# Editing a minibinder against a DUF6692 protein

A glycine, the one residue without a side chain, lies between a valine and a tyrosine in a strand of this binding site. The target is a DUF6692 domain-containing protein from Alphaproteobacteria, possibly just one domain of it, and the binder has 63 residues. All structures and binding changes here come from computation, not experiment.

Target sequence: MARGHRLVWTLAAGVLAACGERERPDDDLAAIHAPEVARLVSANEALAGANIPVLDPATMNDAEIRRVLGSGPHCSFRYTAEGKPVLAVLWKESGAAADGTVKLNGDLVALTGTAAEGKLTLTAGAVQMILTPDAPLGSPPARGDERREADLEFAVGDKLRVGYRGYYACPE

Starting binder: MKFDEKDKKYRVEIVDPKTGKTTFIYVEQYSPDAIIEYKGKFYRVIVEEDDDGNLKIYAIEID

The two are predicted to dock like this:
């Protein structure tokens, strides 16, 4: 019978099932609840215990990006045209500086940086991200190809240096 | 610091066929059909020429 009063059924039993299969009538709604939102921590804390040489930025959902950058519109970099953001960017009004966020080792890390010579350089501690879109950073997105190709370089001190060829897009 | 921007190096794009994600690294030398190792997996180098005559260097995973 259940190790917990709330998990009684059963059923059959032997099982151990229970886990998720039981609440299918009413409790299916819990399974579609909003995804968990990762914690915002320092770069040093996110990197603690990470296997840095093979680390890649992870995809973020909208709630995670909003947690760090707020609810306004933001630009993003994605590994693939249909994928979710792995870097989000909020430009300052001058267009010469930006805030950003990335998910590393399961945690969100806030980034800051500046643009020069067609590149946006964002940093936090040992973490560096350099975004180089094929078109000038201030160019409006093309309608038929809203996501423009871009390079994203990712470094962690001297322990990791890698690039990604992906897609950069901003809302209108 | 950028990826060894002082030295001339060749950009190799490593494509993950399952996700379509493209990673790139810089190498000092390459050969068509060479085998390289990246993150514990092995890749075969393919060299192609684009419509403008520029070389494109890819690495495709081999099992």
């Amino acid at each position: 019978m259940a190790r917990g009063h709330r998990l009684v059924w059963t059923l059959a039993a032997g099982v151990l099932a229970a886990c998720g299969e039981r609440e299918r009538p009413d409790d299916d709604l819990a399974a579609i609840h909003a995804p968990e939102v990762a914690r915002l921590v320092s770069a040093n804390e996110a990197l603690a215990g990470a296997n840095i040489p093979v680390l890649d930025p992870a995809t973020m959902n909208d709630a995670e990006i909003r947690r760090v950058l707020g609810s306004g519109p933001h630009c993003s970099f994605r590994y693939t045209a249909e994928g979710k953001p792995v870097l989000a960017v909020l430009w300052k009004e001058s267009g010469a500086a930006a805030d950003g966020t990335v998910k590393l080792n399961g945690d969100l890390v806030a980034l800051t940086g500046t643009a020069a010579e067609g590149k946006l350089t964002l940093t936090a501690g040992a973490v560096q991200m350099i975004l180089t879109p094929d078109a000038p950073l201030g160019s409006p997105p093309a309608r038929g190809d809203e996501r423009r190709e871009a390079d994203l370089e990712f470094a962690v001190g001297d322990k990791l240096r890698v690039g990604y060829r992906g897609y950069y897009a901003c809302p209108e | 610091m950028k990826f060894d921007e002082k030295d001339k190096k060749y950009r190799v794009e490593i494509v993950d066929p399952k996700t379509g994600k493209t990673t790139f690294i810089y190498v000092e030398q390459y050969s068509p059909d060479a085998i390289i190792e990246y993150k514990g997996k092995f890749y075969r180098v393919i060299v192609e020429e684009d419509d403008d005559g520029n070389l494109k260097i890819y690495a495709i995973e081999i099992d």

The binder's second strand pairs with the target's strand through backbone hydrogen bonds, binder F24 to target G163 and binder T22 to target R165. Binder K21 and K39 both form salt bridges with target D56.

Every edit is in the binder. Each variant is compared with the parent, the best design so far, which changes only when a variant beats it.

## K2N and F24K

Problem: What follows from asparagine near the N-terminus and lysine in the pairing strand?

Solution: Predicted binding is much weaker. Binder K2 had hydrogen-bonded to the backbone of target R161, and binder F24 had packed against target D151, E153, G163 and Y164. The variant has no reliable pose, and either edit could be responsible.

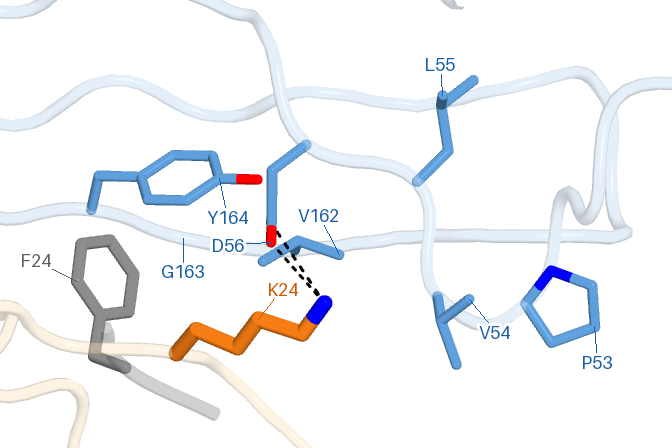
F24K near target V54, D56, G163 and Y164, with the old side chain gray, the new one orange and target residues blue. These views use one predicted model apiece and draw its polar contacts as dashes; the text follows the consensus of the predictions, so the two can differ.

## T22V and F24D

Problem: How does the pairing strand take a valine and an aspartate?

Solution: Predicted affinity decreases sharply, and the binder's placement is uncertain. Valine keeps threonine's shape, whereas aspartate would replace a ring with negative charge beside target D151 and E153. Repulsion is a plausible cause.

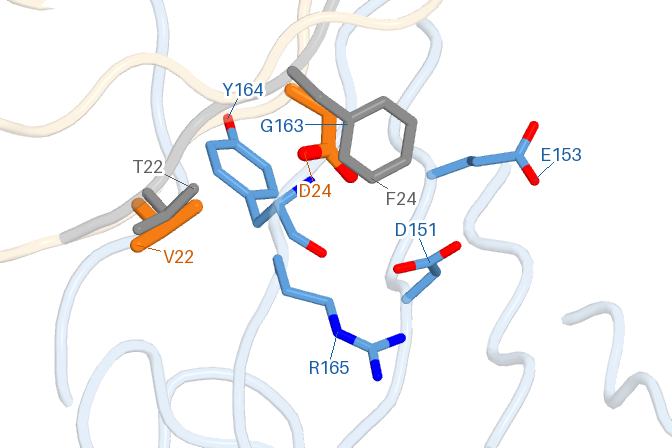
F24D and T22V, laid onto the parent's pose, with target D151, E153 and R165.

## E13A and G20S

Problem: What happens with alanine in the first strand and serine in the second?

Solution: The variant underperforms badly in silico, with no dependable pose. Binder E13 only grazes target R165 in the parent, as binder G20 does target T80, so contacts do not explain the loss.

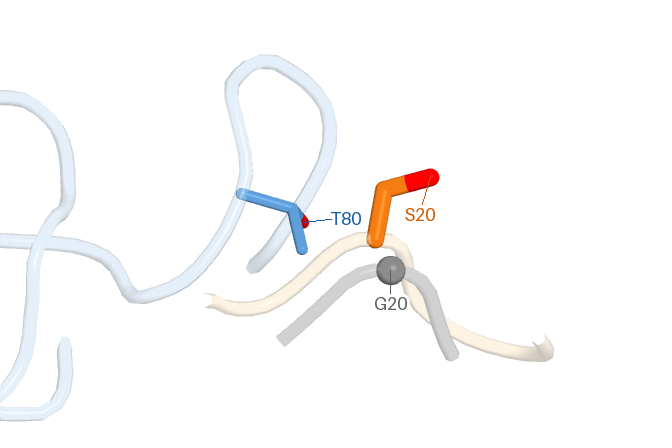
G20S, laid onto the parent's pose, beside target T80.

## F3L and F24P

Problem: Can leucine and proline replace two phenylalanines?

Solution: The pair is predicted to destabilize the complex greatly, and no clear pose emerges. Binder F3 had rested on target E153, R161 and V162. Leucine keeps its hydrophobic character, but proline at 24 lacks the amide hydrogen used in strand pairing and may disrupt the link to target G163.

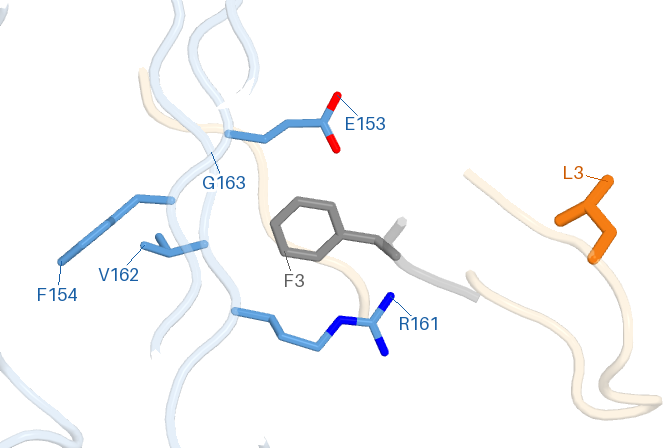
F3L, laid onto the parent's pose, near target E153, R161 and V162.

## E13L and Y38P

Problem: What do leucine in the first strand and proline in the third do?

Solution: This is expected to be a much weaker binder. Faint contacts with target R165 and V162 disappear and the pose shifts. Binder F3 leaves target E153 and V162, and binder K39 loses its hydrogen bond to the backbone of target V54. Proline may distort the sheet just before K39.

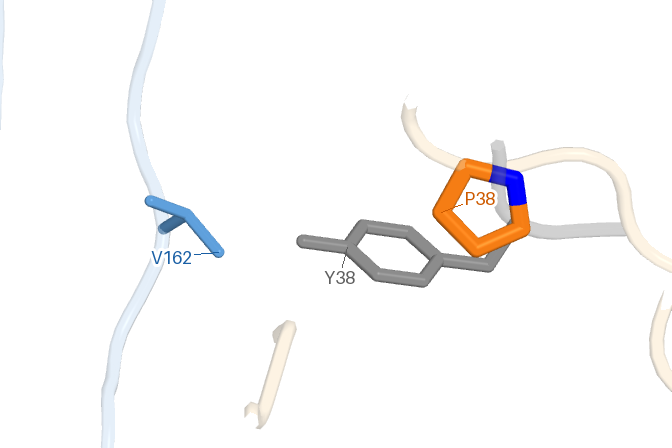
Y38P with target V162.

## R11S and E13Q

Problem: What if two charges in the first strand become neutral?

Solution: Predicted affinity is about unchanged. Binder R11 gives up a salt bridge with target D151 but also an unfavorable approach to target R165, and Q13 makes no lasting contact. In a shifted pose, binder F3 loses its packing while binder D7 and Y26 reach target R161. Gains and losses may cancel.

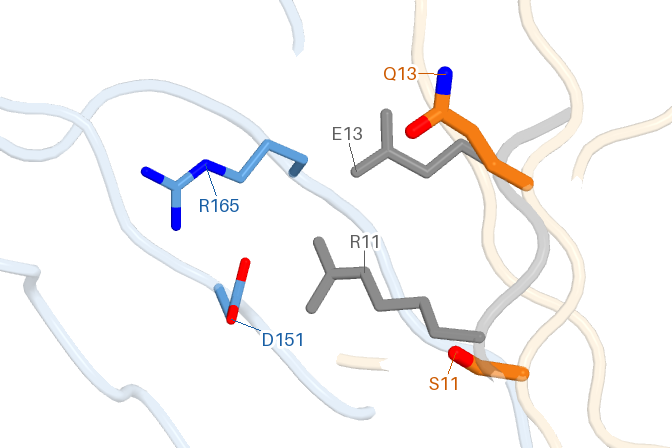
R11S and E13Q with target D151 and R165.

## F3R and F24N

Problem: How do polar replacements for both phenylalanines fare?

Solution: Predicted binding is far weaker, with no trustworthy pose. Arginine would bring positive charge near target R161, and asparagine would cover less of the target strand than the ring does. Either could contribute.

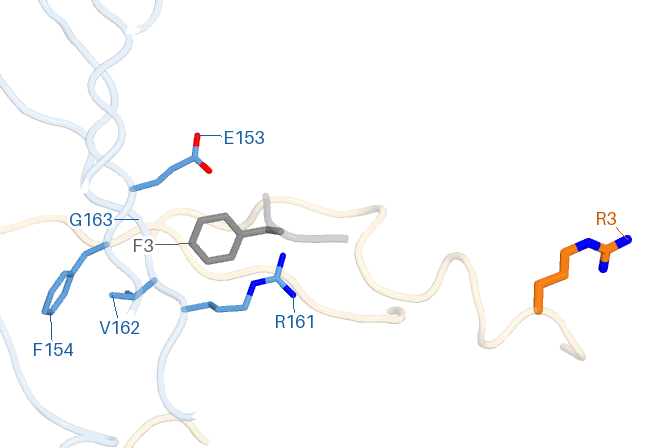
F3R, laid onto the parent's pose, near target E153, R161 and V162.

## S31E and K39R

Problem: What comes of glutamate in one loop and arginine in another?

Solution: The variant outperforms the parent in silico and replaces it. Position 31 has no stable target contact either way. Binder R39 keeps the packing on target V54 and the salt bridge with target D56, though the backbone hydrogen bond is absent here, as is some packing by binder F3 and T23. Arginine's broad charged group may suit the aspartate, but the contacts show no clear reason for the gain.

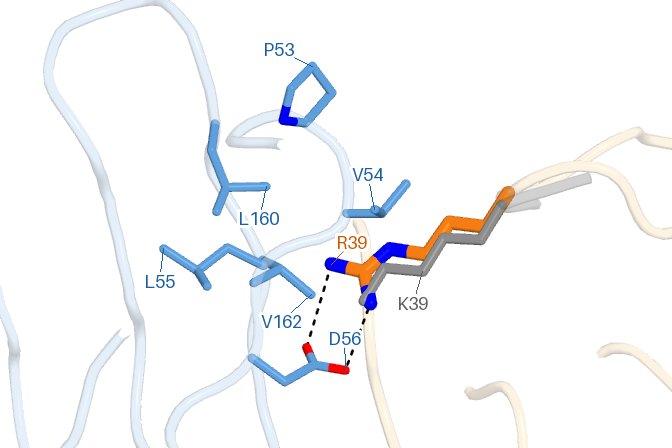
K39R near target P53, V54 and D56.

## K21F and R39M

Problem: What if two basic residues become hydrophobic?

Solution: Predicted affinity decreases. Binder F21 still packs on target Y79 and Y164, but binder M39 hardly reaches target V54, and both salt bridges to target D56 vanish. The pose shifts and adds packing through binder E13 and T23, apparently too little to compensate.

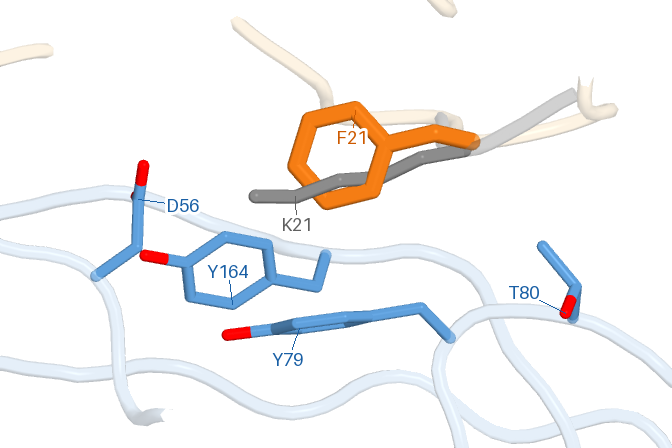
K21F with target D56, Y79 and Y164.

## F24L and R39M

Problem: How does the same methionine fare alongside leucine at 24?

Solution: A weaker binder is expected. Binder L24 keeps the backbone bond to target G163 and most of the packing, trading target E153 for R165. Binder M39 again cannot form the salt bridge to target D56, a loss shared with the previous variant and a likely contributor.

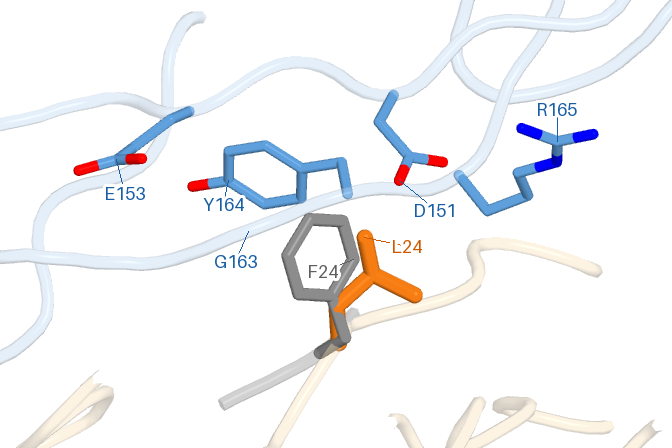
F24L with target D151, E153, G163 and R165.

## T22F and R39W

Problem: What is the effect of adding two aromatic side chains?

Solution: The variant falls far behind in silico and has no convincing pose. Phenylalanine would enlarge the side chain lying on target R165, while tryptophan removes a positive partner of target D56. Their effects cannot be separated.

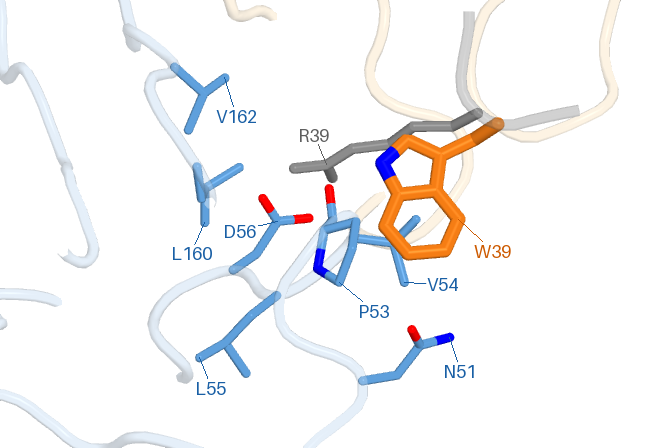
R39W, laid onto the parent's pose, near target P53, V54 and D56.

## T22D and F24H

Problem: Do aspartate and histidine suit the pairing strand?

Solution: They are predicted to destabilize the complex severely, leaving the pose unresolved. Aspartate might attract target R165 but is a poor strand former, and histidine offers a smaller, more polar ring over target G163.

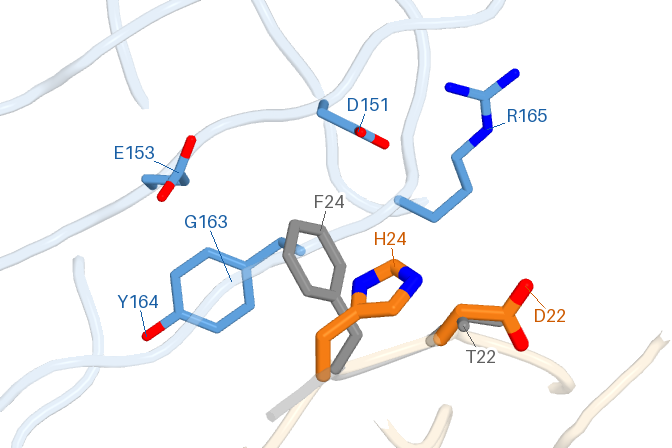
F24H and T22D, laid onto the parent's pose, with target E153, G163 and R165.

## K21Q and F24M

Problem: What results from glutamine and methionine in the second strand?

Solution: Predicted affinity decreases steeply, and no pose is well supported. Glutamine cannot make binder K21's salt bridge with target D56. Methionine is hydrophobic but flexible, and may substitute poorly for a flat ring.

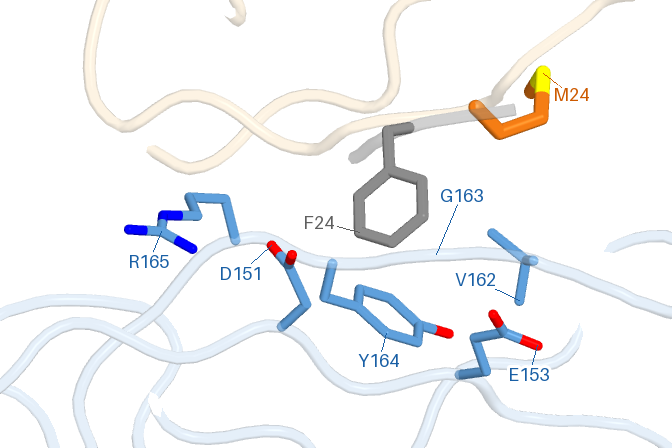
F24M with target D151, E153, G163 and Y164.

## T22I and E61P

Problem: What do isoleucine in the second strand and proline near the C-terminus do?

Solution: Predicted binding is stronger, and this variant becomes the parent. Binder I22 keeps threonine's backbone pairing and packing with target R165. Its branched, nonpolar side chain favors strands and may fit the arginine's hydrocarbon stem better. Position 61 has no stable target contact, but an indirect contribution remains possible.

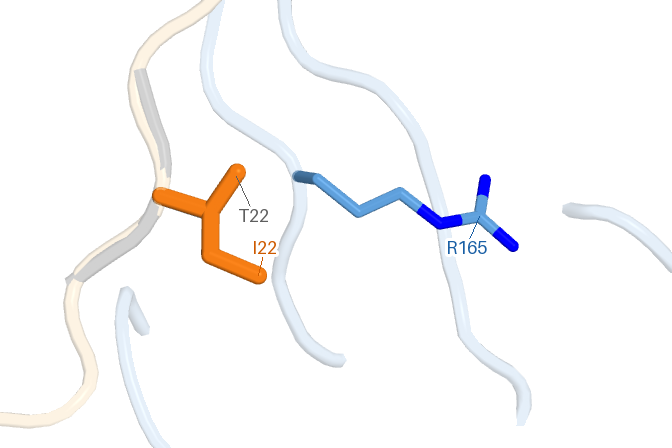
T22I beside target R165.

## I22L and Y38E

Problem: What happens with leucine at 22 and glutamate in the third strand?

Solution: A far weaker binder is expected. Binder L22 retains both contacts with target R165, while position 38 loses its light touch on target V162. The pose shifts, and binder R39 gains a hydrogen bond to the backbone of target P53. These changes explain little, though both replacements of binder Y38 accompany large losses, hinting at a structural role.

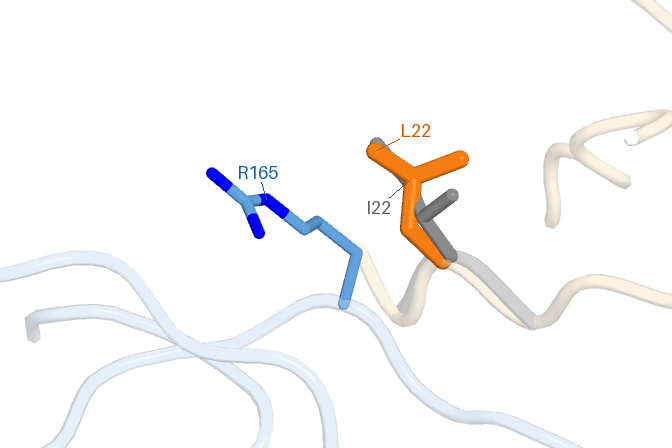
I22L beside target R165, with the parent laid onto the new pose.

## D7K and A34G

Problem: What follows from a loop charge reversal and a glycine in the third strand?

Solution: Predicted binding stays about level. Neither position holds a contact with the target before or after.

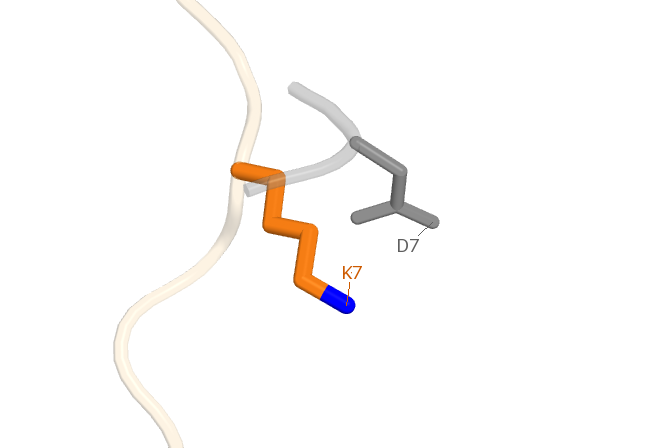
D7K, with no target residue close enough to draw.

## K6E and D7K

Problem: What if two neighboring loop charges swap places?

Solution: The variant roughly matches the parent in silico. Binder E6 stays clear of the target, and binder K7 gains a salt bridge with target E153. A charge pair from a loop may be too exposed to water to add much.

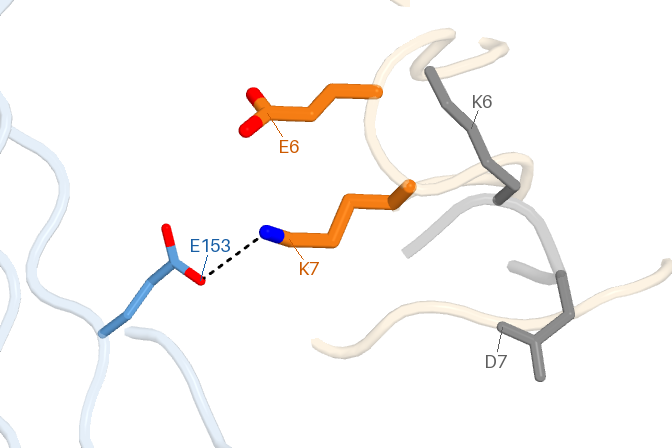
D7K and K6E near target E153, with the parent laid onto the new pose.

## F3Q and I22W

Problem: How do glutamine at 3 and tryptophan at 22 fare?

Solution: Predicted affinity decreases. Binder W22 preserves the pairing and packing with target R165, but binder Q3 loses the ring's contacts with target E153 and R161. That loss is a plausible cause, although tryptophan may also fit less well.

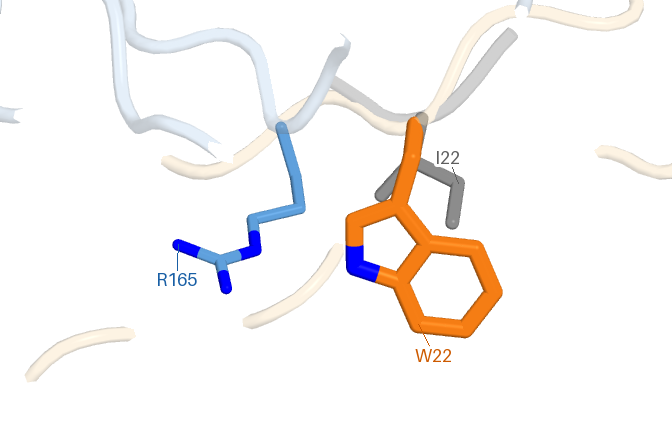
I22W beside target R165.

## What this target wants

The best design carries T22I, S31E, K39R and E61P. Its predicted binding is much stronger than the starting binder's, and its interface is modelled with confidence.

Final binder: MKFDEKDKKYRVEIVDPKTGKITFIYVEQYEPDAIIEYRGKFYRVIVEEDDDGNLKIYAIPID

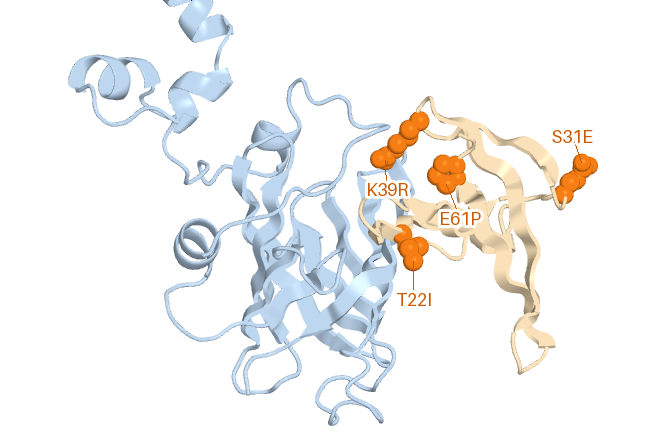
The final complex, with the target pale blue, the binder pale orange and changed side chains as orange spheres.

The predictions favor a binder strand paired with target G163 and R165. At binder position 24 they favor phenylalanine, whose ring can lie close over the glycine. Every variant replacing it does worse, and only the leucine variant keeps a clear pose. At 22, isoleucine is the best-supported partner for target R165.

They also favor positive side chains at binder positions 21 and 39, flanking target D56. K21 additionally packs on target Y79 and Y164. In the final model, R39 both packs on target V54 and hydrogen-bonds to its backbone. Binder F3 adds ring packing on target E153 and R161, and K2 bonds to the R161 backbone, while the R11 salt bridge appears dispensable.

The changes to avoid are polar residues or proline at 24, loss of the charges facing target D56, and proline or glutamate at 38. Because the edits come in pairs, each preference remains an inference.